# A Nanobody Against the Helical Edge of a VOC Family Protein

The surface covered by the binder in this study centred on a helix near the N-terminus of a VOC family protein from Alphaproteobacteria. Together with neighbouring strands and loops, that helix presented a mixture of charged and nonpolar side chains. All structures and binding effects here came from computation, and are plausible estimates rather than measurements.

Target sequence: MLGVALLKVPVTDIDHAVAFYEEALGLAARFVAAEYGWAQLDGASVAIALYVPGRGGGDRSPGGSVDFHLSHDRLDELLSTVRRAAPDAAIHDNDDGSRSLEFTDPDGNSIKVMQRG

Starting nanobody: QVQLVESGGGLVQAGGSLTLSCVASGRDFSSLSMGWFRQAPGKEREFVAAIYRLSGSTNYADSVKGRFTISRDDAKNTVYLQMNSLKPEETAVYYCAADVVYVVGRGTYIGDYWGQGTQVTVSS

Predicted structure:
Amino acid sequence: MLGVALLKVPVTDIDHAVAFYEEALGLAARFVAAEYGWAQLDGASVAIALYVPGRGGGDRSPGGSVDFHLSHDRLDELLSTVRRAAPDAAIHDNDDGSRSLEFTDPDGNSIKVMQRG
Amino acid sequence: QVQLVESGGGLVQAGGSLTLSCVASGRDFSSLSMGWFRQAPGKEREFVAAIYRLSGSTNYADSVKGRFTISRDDAKNTVYLQMNSLKPEETAVYYCAADVVYVVGRGTYIGDYWGQGTQVTVSS
């Protein structure tokens, strides 16, 4: 059976990005190879990797929308944690009835967390 | 509520080394992201280094990368700053901080709890 092994986010500085995702979302690095422009984060249902473009992990420039969304059971609880690191974070009630928490990381990547259920 | 007590400051020759310590109490130390900041006379307080609670990841100001090392000993509720190859411009009061976080909108680090500081003087 196929599974998703990891999802990737392009960043400019591995150590800085690891610290941000730990503080904002509670994701802790399992493995950091800053010399090689790579880190892997635990704490989500699938591993999330951070990479510096052009070093073998991927070639997308940081900034803008990432190609996946996260999900969480309780966006209101998550918002207070996210806002310590990203004060502009906000919850949106979308036209289709869904809810999402949206914020940006230090490199301008747009992160979206959908309300589960 | 967190209490932070720094020690290890003093006078050191340029090129020398110094280790700062900060003992934390009042909350579970393993739940705290810790950091060091410094303030030179007539300047704003600036970020030096941080160490995060979950991953143990570290971040450094560019001016100290490769020379300073932050570490923590959870059994002793203590965070350390090893400072090597010290320069006269690093003369400052060094502050320990807890609940340290990078704030995207500000472009800098903040902390919620602070020690009283320890003086480091680097003579040329």

Residues are numbered sequentially along each chain, not by an antibody scheme. Each mutant was made from, and compared with, the best design so far, called the working design. At first this was the starting nanobody, which could not be placed reliably on the target.

## 1. Asp112→Gln

Binder Asp112, in CDR3, had no assignable partners in the uncertain starting complex. In terms of predicted binding, Asp112→Gln was a step backward from the working design. The mutant's placement was also uncertain, so no contact explained the cost of removing the charge.

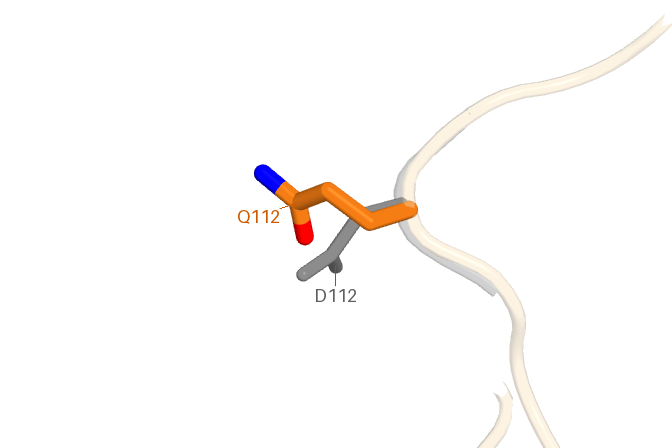
Asp112→Gln, with the old binder laid onto the new pose, the old side chain gray and the new one orange; target residues, otherwise blue, are too distant to appear. In every panel, a dashed line is a polar contact in that particular model; the discussion ignores those that don't recur across predictions.

## 2. Asp99→Leu

Binder Asp99, another CDR3 carboxylate without defined partners, gave way to a nonpolar side chain of similar shape. With Asp99→Leu in place, modelled binding was weaker than for the working design. No clear binding mode emerged to show why, and the aspartate stayed.

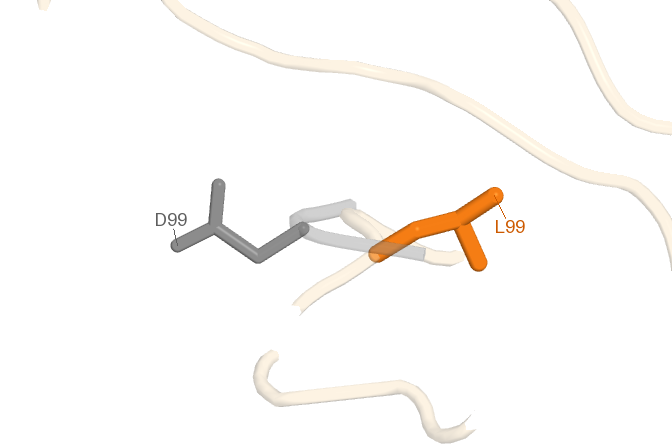
Asp99→Leu, with the old binder laid onto the new pose and no target residue near enough to draw.

## 3. Tyr52→Leu

In CDR2, binder Tyr52 likewise had no established contacts. The Tyr52→Leu change greatly helped predicted binding, and the mutant became the working design. The nanobody now took a definite position, with Leu52 resting against Val18, Ala19 and Glu22 of the target helix. Leucine probably fitted this shallow, partly nonpolar patch where the larger phenol ring could not.

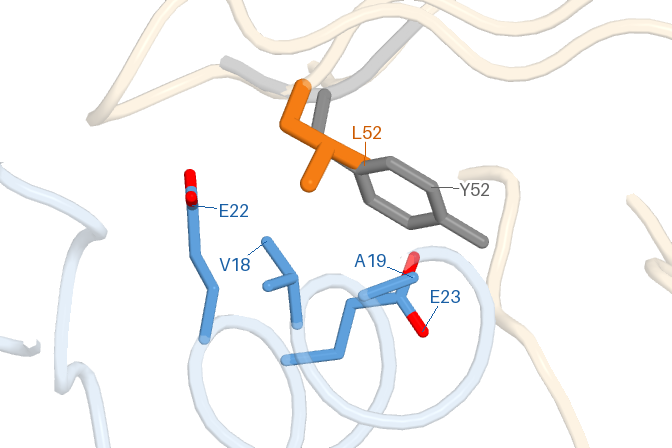
Tyr52→Leu beside target Val18, Ala19, Glu22 and Glu23.

## 4. Tyr109→Asp

Binder Tyr109, in CDR3, lay against target Ala19. Computation placed Tyr109→Asp far below the working design, and the complex lost its defined arrangement. Aspartate presumably could not cover the alanine methyl group as the ring had, and may have been repelled by nearby target Glu23.

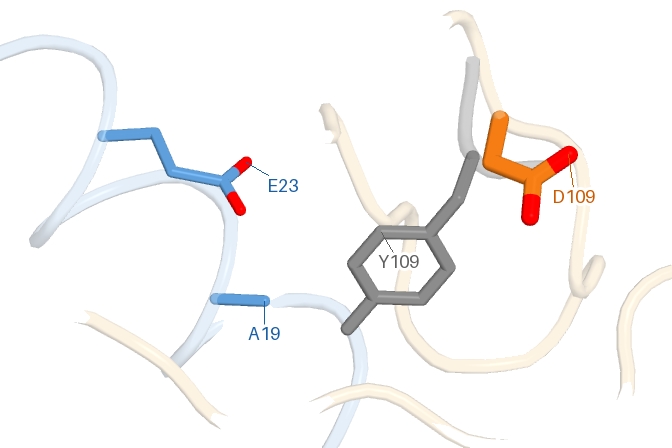
Tyr109→Asp laid onto the earlier pose, with target Ala19 and Glu23.

## 5. Ser57→Ala

Binder Ser57, in CDR2, only grazed target Val18, Ala29 and Val32. With Ser57→Ala, the modelled interaction was severely undermined, and no dependable placement remained. Such light contacts did not explain so large a loss, although alanine may have been too short to reach the surface.

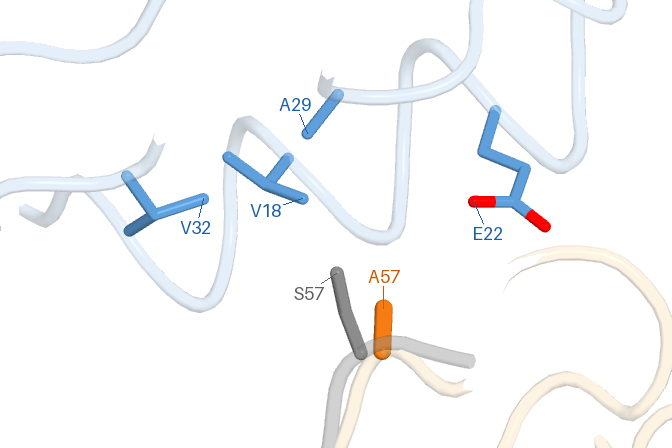
Ser57→Ala laid onto the earlier pose, with target Val18, Glu22, Ala29 and Val32.

## 6. Leu52→Val

Binder Leu52 sat against target Val18, Ala19 and Glu22. Leu52→Val was a large loss for predicted binding, leaving the nanobody's position unresolved. Valine is also nonpolar, but it is shorter and branches nearer the backbone. Taken with the tyrosine result, this suggested a site that selected for reach and shape as well as hydrophobicity.

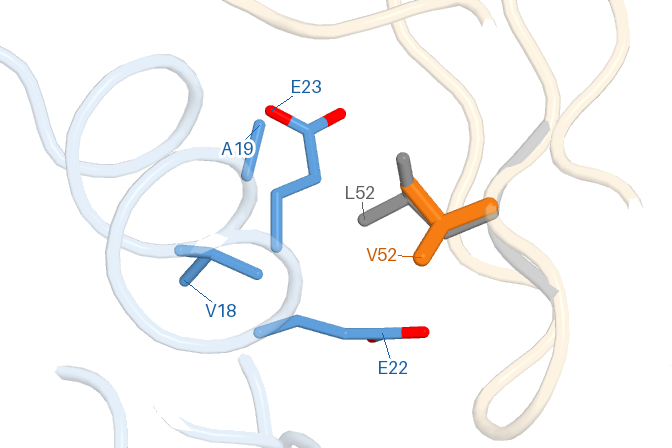
Leu52→Val laid onto the earlier pose, with target Val18, Ala19, Glu22 and Glu23.

## 7. Tyr102→Arg

Binder Tyr102, in CDR3, hydrogen-bonded to target His16 and leaned on both that residue and Pro106. For expected binding, Tyr102→Arg was a long step backward from the working design. The mutant had no settled binding mode. Arginine can donate hydrogen bonds, but its flexible, charged chain was probably a poor substitute for an aromatic face against the histidine and proline rings.

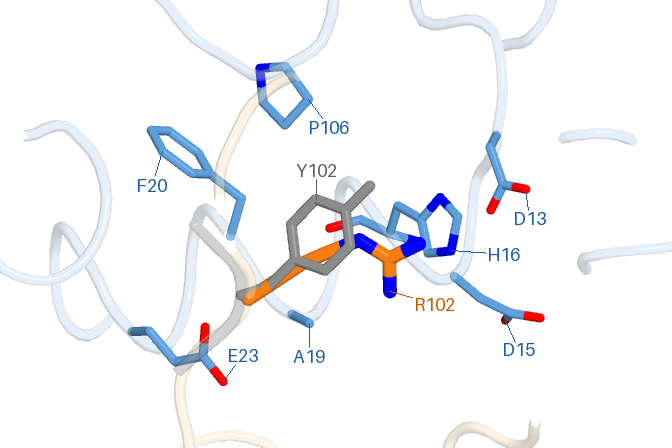
Tyr102→Arg laid onto the earlier pose, among target residues including Asp15, His16, Phe20 and Pro106.

## 8. Tyr102→Asn

The same tyrosine, partner of target His16 and Pro106, was next exchanged for a small neutral amide. With Tyr102→Asn in place, computed binding was much weaker than for the working design, and the orientation was again uncertain. Since neither a long nor a short polar residue served, the ring and its precisely held hydroxyl seemed to matter.

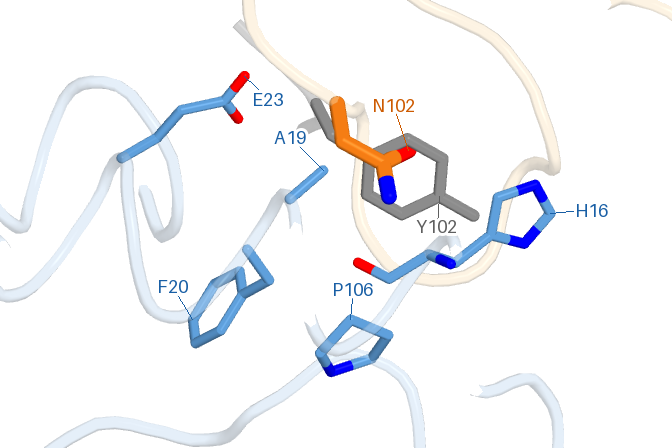
Tyr102→Asn laid onto the earlier pose, with target His16, Ala19, Phe20, Glu23 and Pro106.

## 9. Leu54→Asn

Binder Leu54, in CDR2, made a backbone hydrogen bond to target Glu22 and nestled against Glu22 and Gly26. The Leu54→Asn change badly hurt predicted binding, and no contacts could be trusted afterward. Asparagine could in principle have kept the backbone bond, so the likelier cause was lost nonpolar packing.

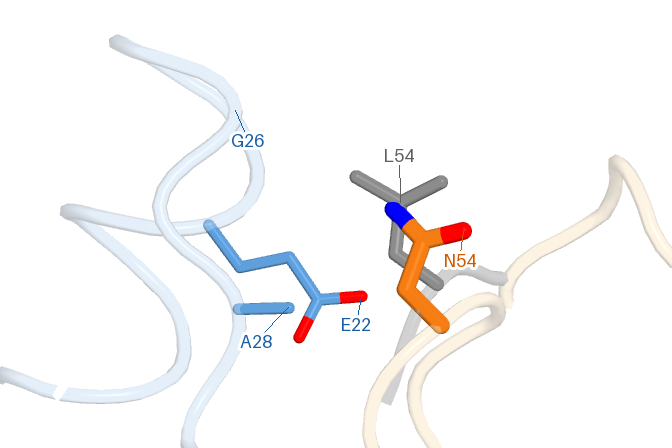
Leu54→Asn beside target Glu22, Gly26 and Ala28.

## 10. Arg53→Ile

Binder Arg53, also in CDR2, made only glancing contact with target Glu22 and Glu23. The prediction put Arg53→Ile far below the working design, with no clear seat on the target. Charge attraction does not require tight packing, so the arginine may have complemented this acidic stretch more than its slight contacts implied.

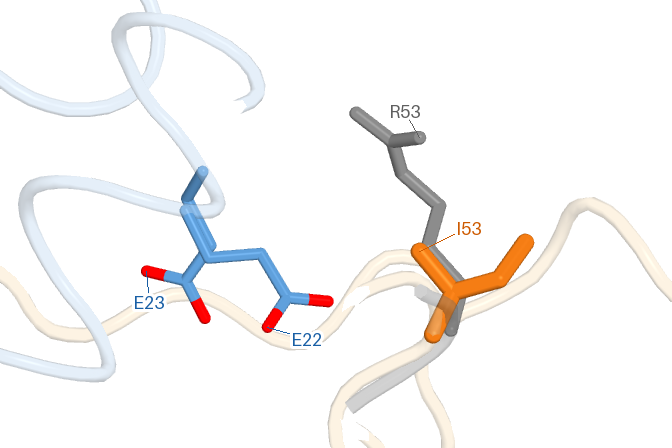
Arg53→Ile laid onto the earlier pose, with target Glu22 and Glu23.

## 11. Gly105→Pro

Binder Gly105, in CDR3, had no persistent contact with the target. Through Gly105→Pro, the modelled interaction was reinforced, and the replacement joined Leu52 in the working design.

Pro105 itself merely brushed target Asp88. Elsewhere, binder Asp99 gained a salt bridge to target Arg84, while binder Val104 lost its packing against target Asp105. Proline restricts a backbone that glycine leaves free, so the benefit probably came from reshaping or stiffening the loop.

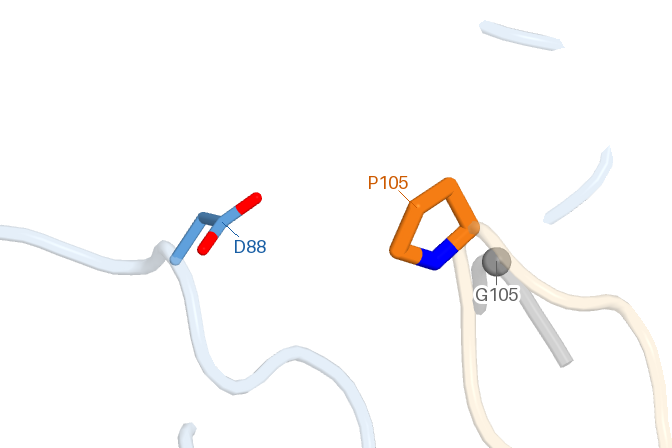
Gly105→Pro beside target Asp88.

## 12. Pro105→Leu

The new binder Pro105 lay just within reach of target Asp88. Pro105→Leu was a heavy loss for computed binding, and the complex became ill-defined. Leucine added bulk while giving up the ring constraint, which supported the idea that this position governed loop shape more than packing.

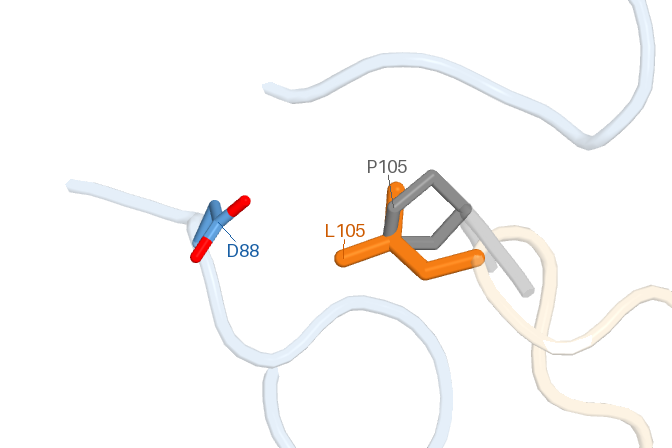
Pro105→Leu laid onto the earlier pose, with target Asp88.

## 13. Thr108→Gly

Binder Thr108, in CDR3, had no regular partner on the target. In terms of predicted binding, Thr108→Gly was neither a clear gain nor a clear loss, and threonine was retained. Glycine made no lasting contact either, suggesting that this side chain contributed little to recognition.

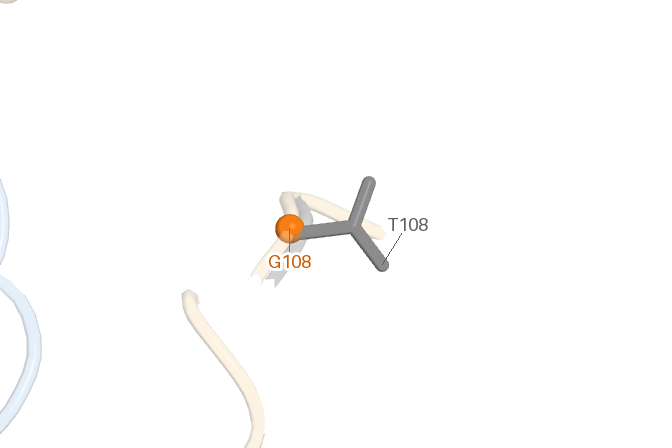
Thr108→Gly, with no target residue near enough to draw.

## 14. Asn59→Tyr

Binder Asn59, in CDR2, rested on target Asp15. With Asn59→Tyr in place, binding was expected to be far weaker than for the working design. The mutant could not be positioned with confidence. The large ring may have crowded the start of the target helix, where a compact amide had fitted.

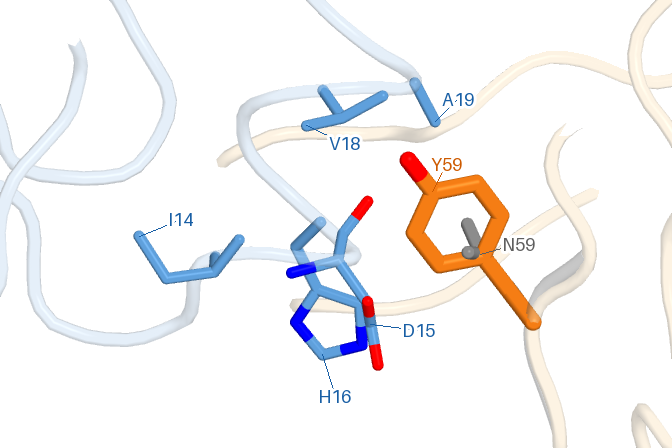
Asn59→Tyr laid onto the earlier pose, with target Ile14, Asp15, His16, Val18 and Ala19.

## 15. Ser57→Val

Binder Ser57 still skimmed target Val18, Ala29 and Val32. The Ser57→Val change helped modelled binding and was carried into the working design. Val57 packed against target Val18, which binder Leu52 also touched. Because alanine had fared much worse than serine, the gain probably came from filling space with nonpolar bulk and not simply from removing the hydroxyl.

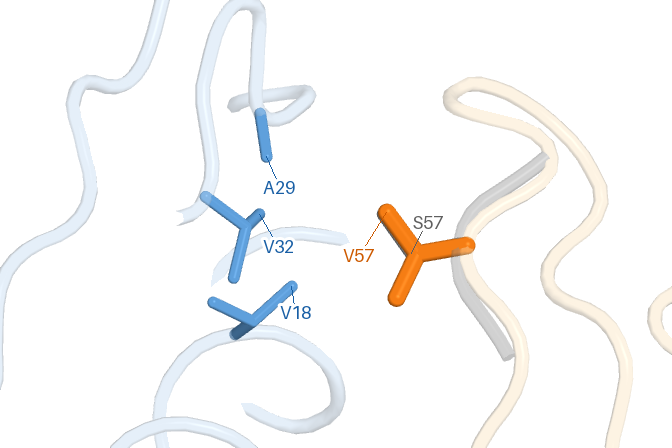
Ser57→Val beside target Val18, Ala29 and Val32.

## 16. Thr108→Gly

Binder Thr108, still without a steady target partner, was replaced again, now with Val57 present. The calculation placed Thr108→Gly about level with the working design, and it was not adopted. Gly108 again formed no consistent contact, as would be expected of a position outside the interface.

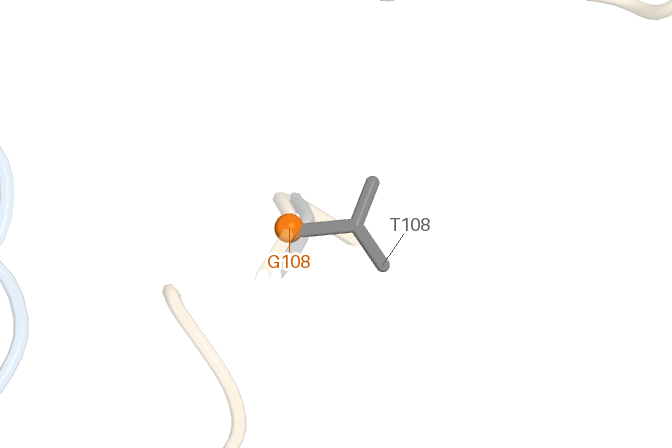
Thr108→Gly, with no target residue within drawing distance.

## What the target favored

The best design overall carried Tyr52→Leu + Ser57→Val + Gly105→Pro. It had a well-defined modelled interface and was predicted to bind far better than the starting nanobody.

Final sequence: QVQLVESGGGLVQAGGSLTLSCVASGRDFSSLSMGWFRQAPGKEREFVAAILRLSGVTNYADSVKGRFTISRDDAKNTVYLQMNSLKPEETAVYYCAADVVYVVPRGTYIGDYWGQGTQVTVSS

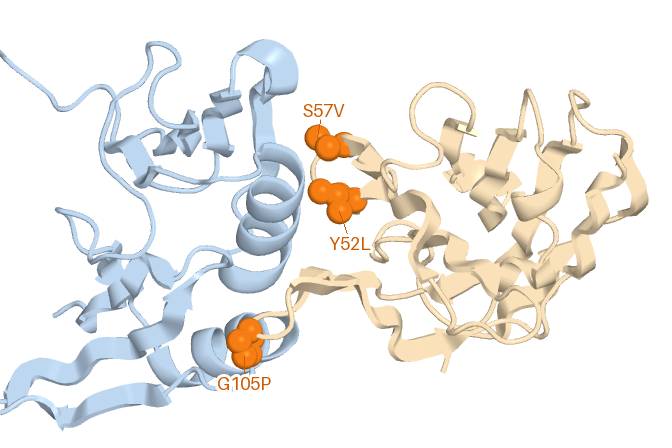
The whole final complex, with the target pale blue, the binder pale orange and the side chains that differ from the start as orange spheres.

In CDR2, the predictions favored well-sized aliphatic side chains: Leu52 over target Val18, Ala19 and Glu22, Leu54 against Glu22 and Gly26, and Val57 on Val18. Polar groups completed the fit. Target Glu22 took hydrogen bonds from the backbone of binder residues 53 to 55 and from the Ser55 hydroxyl. Binder Arg53 formed a salt bridge with target Glu23, and binder Asn59 hydrogen-bonded to the backbone of target Asp15.

In CDR3, they favored aromatic rings, with Tyr102 on target His16 and Pro106, and Tyr109 on target His16 and Ala19. Binder Val101, Val103 and Val104 covered target Ala85 to Pro87, and Val104 also reached Phe20 and Pro106, although these valines were never varied. Proline at binder position 105 appeared to shape the loop so that Asp99 could pair with target Arg84, while position 108 tolerated losing its side chain.

The predictions argued against bulky rings at binder positions 52 and 59, undersized residues at 52 and 57, and leucine at 105. They also disfavored removing the charges at 53, 99 and 112, or putting polar, nonaromatic residues at 54, 102 and 109. Overall, they favored closely fitted nonpolar and aromatic contacts along the target helix, with hydrogen bonds and a positive charge to meet its glutamates.